# Side-chain swaps in a minibinder against holo-ACP synthase

The binder covered a surface of Paenibacillus holo-ACP synthase where a strand, a loop and neighbouring helices present hydrophobic side chains bordered by polar ones. Structures and outcomes here are all computed, with variants judged by predicted interface scores and not by measured affinities.

Target sequence: MIGVGTDIVNFSHLRAITLVQEDPFIQKTYTPNEIAQAISRPEPFYYYVTRFAGKEAVFKSLAISGEGVSLKEIEILNDAEGRPNVILHGEIAKRVLQSSCAQVKISLSYDTDYAVAFAIAADGRSI

Starting sequence of the 79-residue binder: GAKEEIDELIEKAEEIEKLMEKIGGKDDAEFIFLAHIFDAIFEKVRENPDELSEEYLESVDKRFDALYDLFLKLHRERN

Predicted complex (target, then binder):
Amino acid sequence: MIGVGTDIVNFSHLRAITLVQEDPFIQKTYTPNEIAQAISRPEPFYYYVTRFAGKEAVFKSLAISGEGVSLKEIEILNDAEGRPNVILHGEIAKRVLQSSCAQVKISLSYDTDYAVAFAIAADGRSI
Amino acid sequence: GAKEEIDELIEKAEEIEKLMEKIGGKDDAEFIFLAHIFDAIFEKVRENPDELSEEYLESVDKRFDALYDLFLKLHRERN
């Protein structure tokens, strides 16, 4: 099975909201590893908003039920080369195991006021 | 007291929820992002109110004011 998902977040107004690691939203939405990467950057806000867009895009690409799942189950971490990689957890991971999906690829970008994410869910035979 | 402060915060949060319903933005990623922020804070206030300090409640009040203003801007931009 192959699925695609995109998400665009206009964050022009969101900078008025300070996002720190102790916020209930951050704790509910991001894994400890994601938070650690975010706070190591000069402006964690851009890390959080791009990963939010990424989590939404990944979820759309999977074409699975969202009942009882959370965005924290979609973990997006930079590798040593700075490339984002998707790791699925919890109920989402279980539902994906019941499909032919072998991996999810993602691309993230942002500019002044917009974050863009694009995700492809692919099986191992189709690539 | 603290109970009255929590009751006032709950009332403010309910006004924010009414505004969110008017906006409707299930396909609007900015609305969805703000809604997640609001919902997480309101959930914490509702579920464990007695464990929250006065300093935290004051910070929530300020955050709700900022969220209300942002939701109001989104509402106006759609209309």

The binder's second helix lay across the target's Val9, Leu14, Pro24, Phe25 and Phe52, while its third met His13, Ile17 and Asp23. Below, swapped residues belong to the binder and their contact partners to the target. The starting design served as the first running best.

1. Glu30→Arg, Glu43→Gln and Arg63→Tyr replaced a hydrogen bond partner of His13 and the salt bridge partners of Lys28 and Asp23, respectively. The variant ranked far lower and could not be placed reliably on the target. Disturbing polar pairings all around the hydrophobic patch may have been too costly, though no single swap could be blamed.

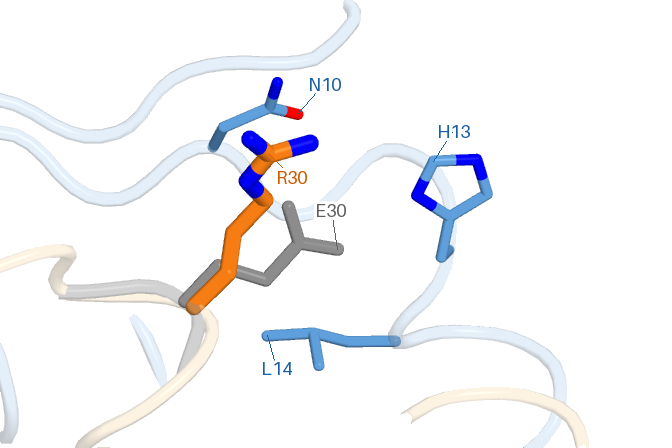
Glu30→Arg is overlaid on the earlier pose near target Asn10, His13 and Leu14, with the old side chain gray, the new one orange and the target's residues blue. Dashes in these pictures mark polar contacts in a single prediction; a bond that most other predictions lack is treated as absent in the text.

2. Ala29→Tyr and Ile37→Trp put aromatic rings where the second helix touched Val9 and the Ile17–Phe25 pair, and Glu77→Asn altered a residue that grazed His13. This was a poorer predicted binder, and its position on the target was uncertain. The rings may have been too bulky for these sites.

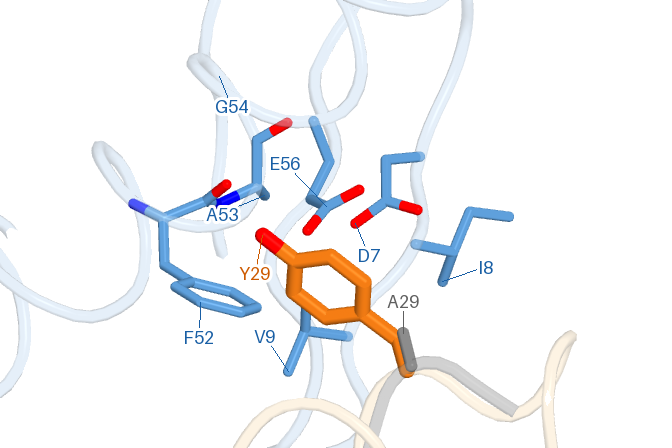
Ala29→Tyr is overlaid on the earlier pose near target Asp7, Ile8, Val9, Phe52 and Glu56.

3. Phe33→Leu shrank the side chain lying against Leu14, Phe25 and Phe52, while Leu70→Ile reshaped the one against His13 and Ile17. Predicted binding improved, and both swaps entered the running best. Each kept its partners, and binder Glu30 gained hydrogen bonds to the backbone of Ser12 and His13, although binder Ile32 and Ile37 drew away from Phe52 and Ile17, respectively. The new shapes may have let the helices settle differently against the loop.

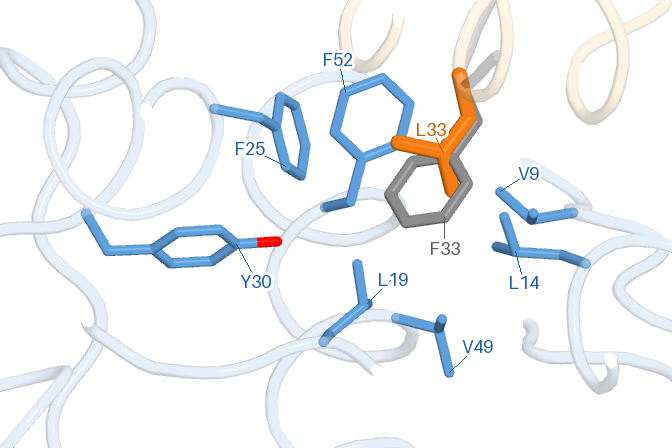
Phe33→Leu is shown among target Leu14, Phe25, Val49 and Phe52.

4. Ile41→Arg replaced a residue resting on Pro24, and Ala66→Lys lengthened one with no lasting target contact. The variant came out ahead in the prediction and became the running best. Arg41 still touched Pro24, but added a salt bridge to Asp23 and a hydrogen bond to the Thr18 backbone, which binder Arg63 gave up. Lys66 bonded to the Ala16 backbone. Long, positively charged side chains probably suited this rim because they could reach its carboxylate and exposed backbone carbonyls.

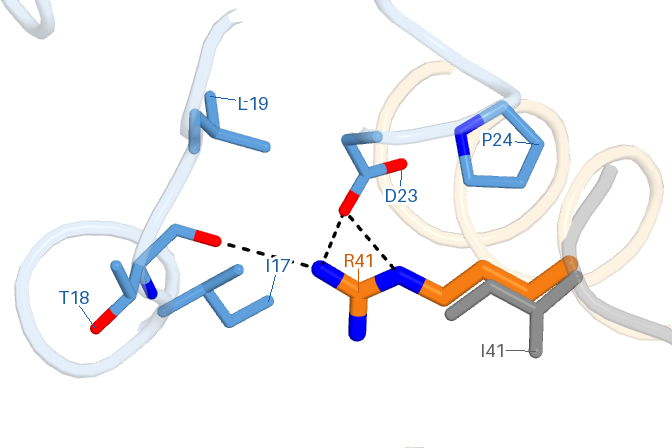
Ile41→Arg is shown beside target Thr18, Asp23 and Pro24.

5. Leu33→Tyr and His36→Ser changed neighbours that both lay on Phe25 and Phe52, with Leu33 also meeting Leu14. Predicted binding was greatly reduced. The binder adopted a different pose, in which Tyr33 had no stable partner and Ser36 only brushed Ala16. A large ring with a polar hydroxyl plausibly fitted the hydrophobic centre badly, but its effect was not separated from that of serine.

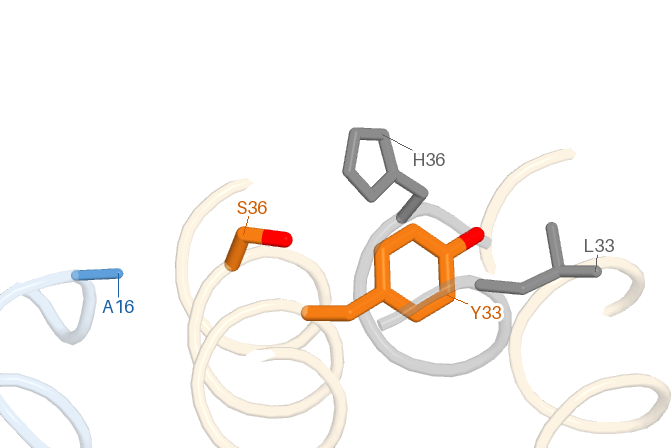
Leu33→Tyr and His36→Ser are shown near target Ala16, with the old binder overlaid on the new pose.

6. Ile37→Gln replaced a residue nestled against Leu19 and Phe25, and Arg63→Gln neutralized the partner of Asp23. The variant fell far behind in the prediction, with no dependable pose. A likely cost was putting a polar amide against hydrophobic side chains that could not satisfy its hydrogen bonding.

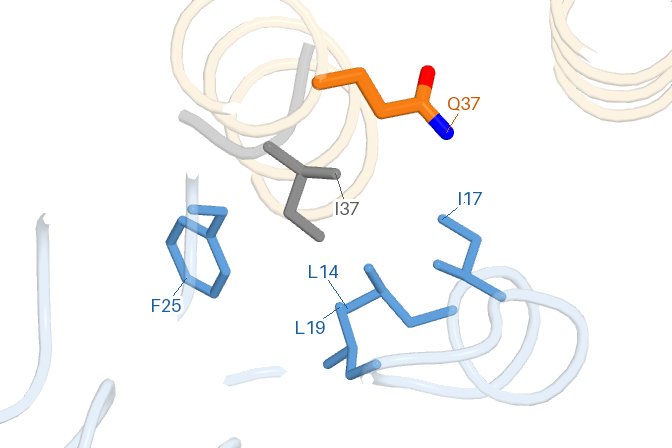
Ile37→Gln is overlaid on the earlier pose among target Leu14, Ile17, Leu19 and Phe25.

7. Leu34→Phe enlarged a contact with Leu14, and Glu77→Leu replaced a residue then hydrogen bonded to His13. The result was far inferior by the score. Phe34 reached Ile17 as well as Leu14, and binder Asp27 bonded to Asn10. However, Leu77 made no lasting contact, binder Ile70 left Ile17, and binder Arg63 lost its salt bridge. The ring may have pushed the third helix away from the loop.

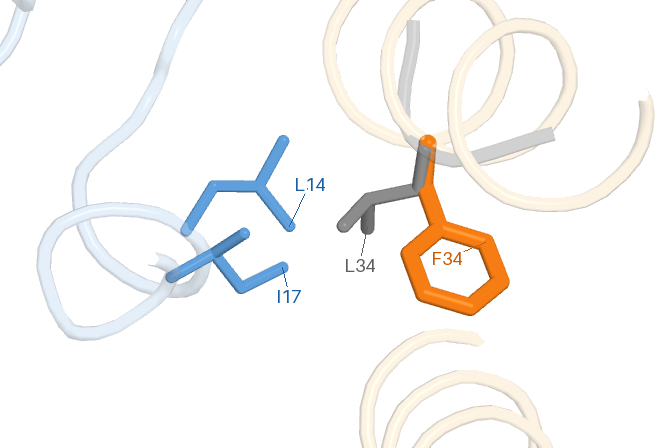
Leu34→Phe is shown against target Leu14 and Ile17.

8. Ala29→Leu enlarged the residue on Val9, and Leu74→Phe enlarged one at the fringe of His13. The variant ranked lower. Leu29 spread across Asp7, Ile8, Val9, Phe52, Ala53 and Glu56, while Phe74 leaned on His13. More contact thus brought no predicted benefit, perhaps because leucine crowded the strand or shielded the acidic groups from water.

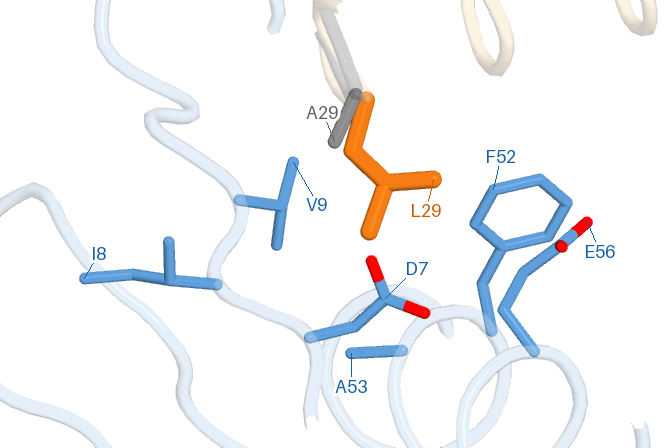
Ala29→Leu is shown with target Asp7, Ile8, Val9, Phe52, Ala53 and Glu56.

9. Ile32→Phe and Leu74→Phe introduced rings where the old residues only skimmed Phe52 and His13, respectively, and Leu34→Ile reshaped the contact with Leu14. This was a much poorer predicted binder. Phe32 met Phe52 and Glu56, Ile34 kept Leu14, and Phe74 found no regular partner. Binder Ile37 lost Leu19, while binder Arg63 regained the Thr18 backbone. Isoleucine's branch near the backbone may have disturbed packing at position 34, but the contacts hardly explained so large a drop.

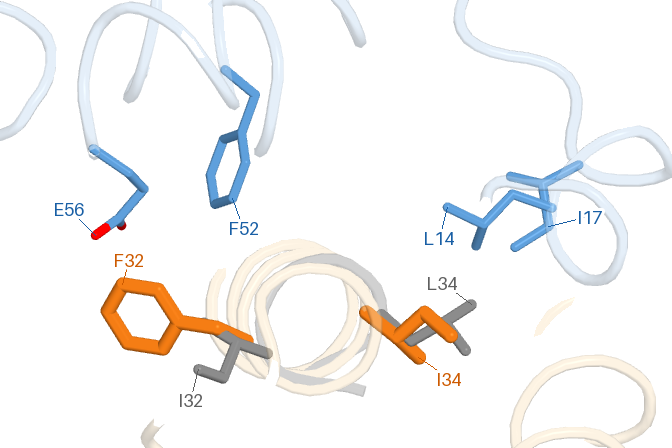
Ile32→Phe and Leu34→Ile are shown with target Leu14, Ile17, Phe52 and Glu56.

10. Ala29→Pro altered the residue on Val9, accompanied by Ile32→Phe and Leu74→Phe at the edges of Phe52 and His13. Predicted binding was reduced. Pro29 made only glancing contact with Asp7, Ile8 and Val9; Phe32 again met Phe52 and Glu56, and Phe74 stayed clear of the target. Proline's rigid ring may have seated the helix less well against the strand.

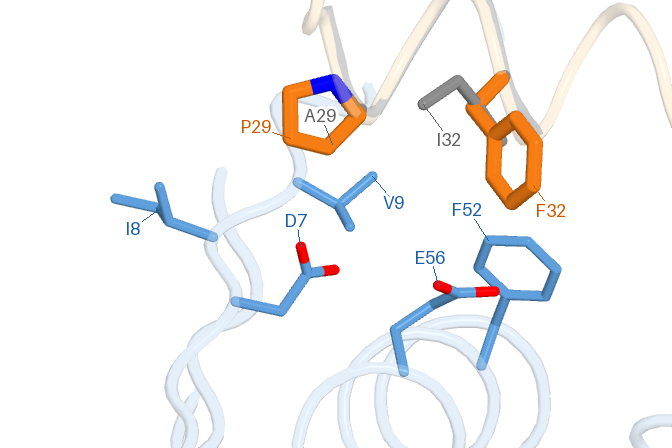
Ala29→Pro and Ile32→Phe are shown with target Asp7, Ile8, Val9, Phe52 and Glu56.

11. Leu33→Ile and His36→Ala changed the residues covering Phe25 and Phe52, the former also touching Leu14, while Lys44→Met removed a charge beside Pro24. The variant ranked far lower, and no reliable arrangement of the complex emerged. Isoleucine matches leucine in size, so any harm at position 33 probably came from its shape, though the other swaps could also have been responsible.

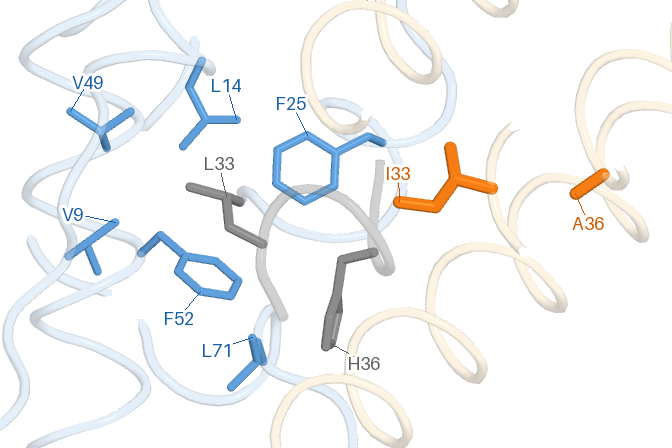
Leu33→Ile and His36→Ala are overlaid on the earlier pose near target Leu14, Phe25, Phe52 and Leu71.

12. Arg63→Glu reversed the charge paired with Asp23, alongside Ile32→Phe and Leu74→Phe, where the old residues lightly touched Phe52 and His13. This was a better predicted binder, and all three swaps passed into the running best. Glu63 hydrogen bonded to the side chain and backbone of Thr18, Phe32 lay on Phe52 and Glu56, and Phe74 met His13. Binder Arg41 already paired with Asp23, which may have made Arg63 dispensable. The same phenylalanines had appeared in variants 9 and 10, suggesting that the accompanying swap decided the outcome, although the pair was never tried alone.

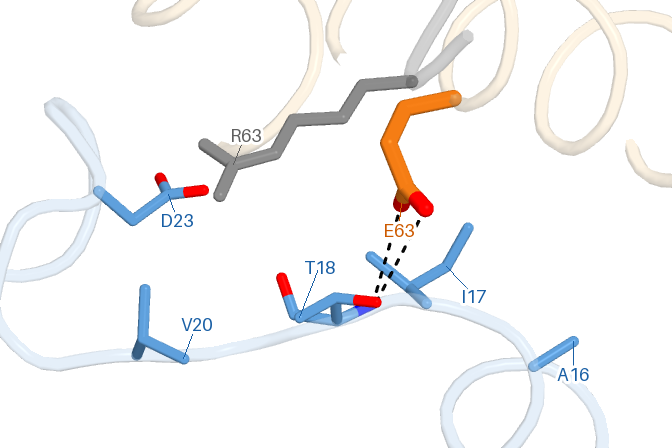
Arg63→Glu is shown near target Ala16, Ile17, Thr18 and Asp23.

13. Glu30→Ser shortened a residue that touched Asn10 and Phe11 and hydrogen bonded along Ser12 to Leu14. His36→Ser shrank the contact with Phe25 and Phe52, and Leu67→Met changed the one with Ile17. The variant was superior by the score and became the running best. Ser30 barely reached the target, Ser36 kept Phe25, and Met67 kept Ile17. Elsewhere, binder Leu33 gained Val49, Ile37 recovered Ile17, and Lys66 settled against Ala16. Smaller side chains may have allowed closer hydrophobic packing that outweighed the lost hydrogen bonds. Ser36 was tolerated here, which cast further suspicion on Tyr33 in variant 5.

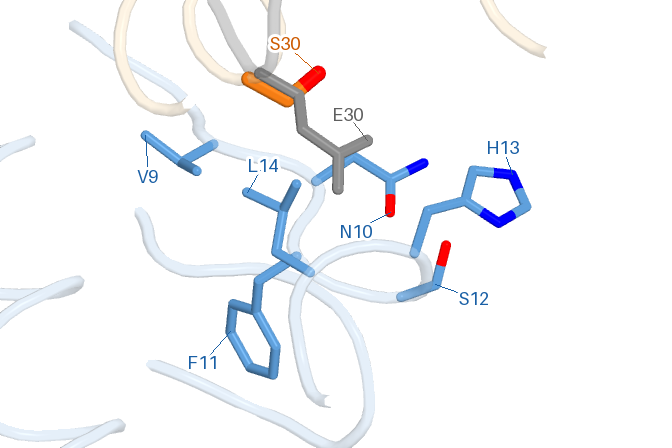
Glu30→Ser is shown along the target segment from Val9 to Leu14.

14. Phe32→Ile and Ile70→Leu restored starting residues, the first at Phe52 and Glu56 and the second at His13, Leu14 and Ile17. Predicted binding was essentially unchanged, and the running best stood. Ile32 kept only Phe52, Leu70 lost Leu14, and binder Ala29 slipped off Val9. Both positions seemed to accept alternative hydrophobic shapes, unless opposing effects cancelled.

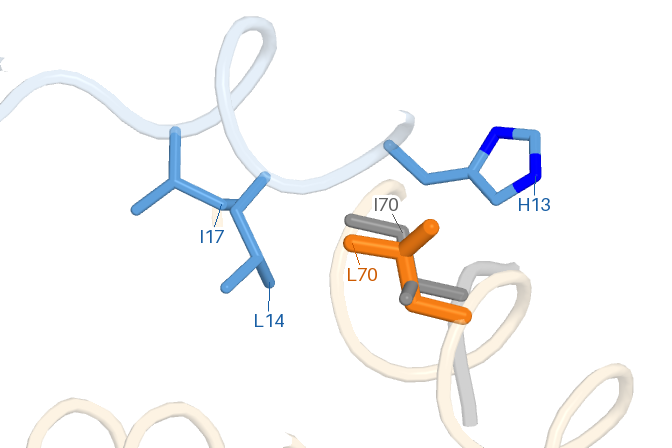
Ile70→Leu is shown beside target His13, Leu14 and Ile17.

15. Ser36→Ala removed a hydroxyl next to Phe25, Arg41→Lys replaced the residue spanning Thr18, Asp23 and Pro24, and Glu77→Asp shortened a marginal contact with His13. The variant came out behind in the prediction. Ala36 still touched Phe25, while Asp77 had no consistent partner. Lys41 preserved the salt bridge but lost Thr18 and Pro24, suggesting that arginine's broad guanidinium group offered more than charge alone.

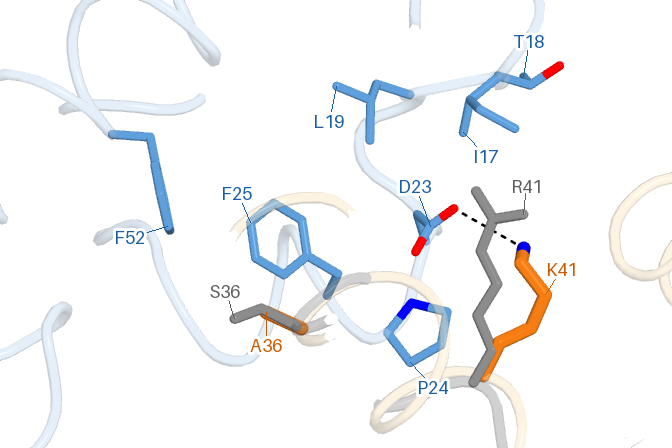
Arg41→Lys and Ser36→Ala are shown with target Thr18, Asp23, Pro24 and Phe25.

16. Ala29→Phe enlarged the residue on Val9, Leu33→Phe restored a ring among Leu14, Phe25, Val49 and Phe52, and Ile37→Leu reshaped the contact with Ile17, Leu19 and Phe25. Predicted binding dropped sharply. Positions 33 and 37 kept their partners, Phe29 added Asp7, and binder Phe74 and Glu77 engaged His13. These contacts did not explain the decline, though the extra bulk may have impaired the fit.

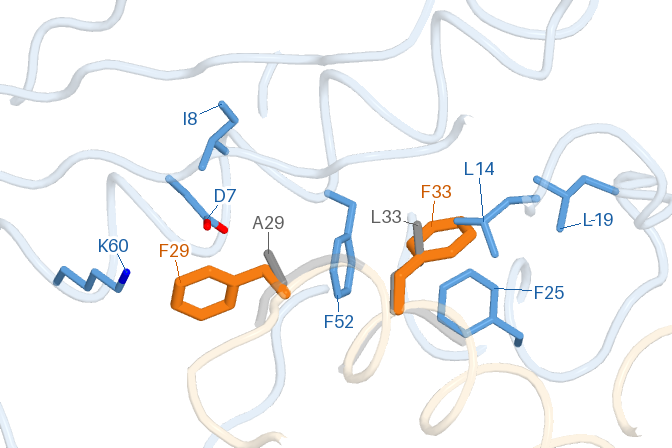
Leu33→Phe and Ala29→Phe are shown with target Asp7, Ile8, Leu14, Phe25 and Phe52.

Variant 13 was the best design overall, combining the swaps of variants 3, 4, 12 and 13. It ranked far above the starting design, and its interface was predicted with confidence.

Final sequence: GAKEEIDELIEKAEEIEKLMEKIGGKDDASFFLLASIFDARFEKVRENPDELSEEYLESVDKEFDKMYDIFLKFHRERN

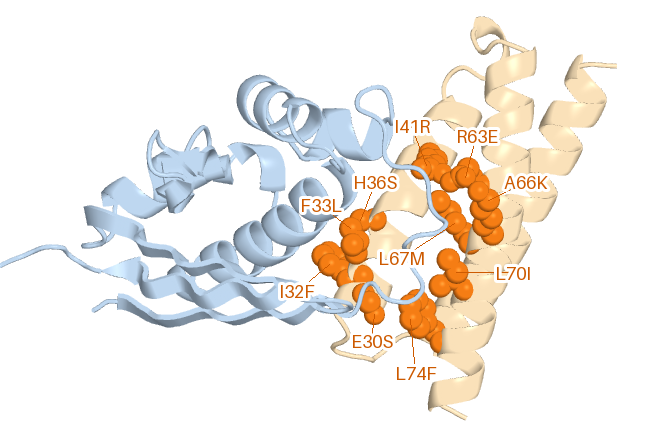
The final complex is shown with the target pale blue, the binder pale orange and the side chains that differ from the start as orange spheres.

For this target, the predictions favor a centre of medium-sized aliphatic binder residues: Leu33 against Leu14, Phe25, Val49 and Phe52; Leu34 against Leu14 and Ile17; and Ile37 against Ile17, Leu19 and Phe25. Small residues suit positions 29, 30, 36 and 40, with hydrophobic support from positions 32, 67 and 70. At the rim, the favored binder residues are Arg41 for Asp23 and the Thr18 backbone, Glu63 for Thr18, Lys66 for the Ala16 backbone, and Glu43 for Lys28.

Since swaps always came in groups, these preferences remain inferences. The predictions argue against bulk or proline at position 29, rings or isoleucine at 33 and 34, replacing Ile37 with a polar, larger or differently branched residue, and lysine in place of Arg41. They favor a well-fitted hydrophobic centre with a matched polar rim over simply adding contacts.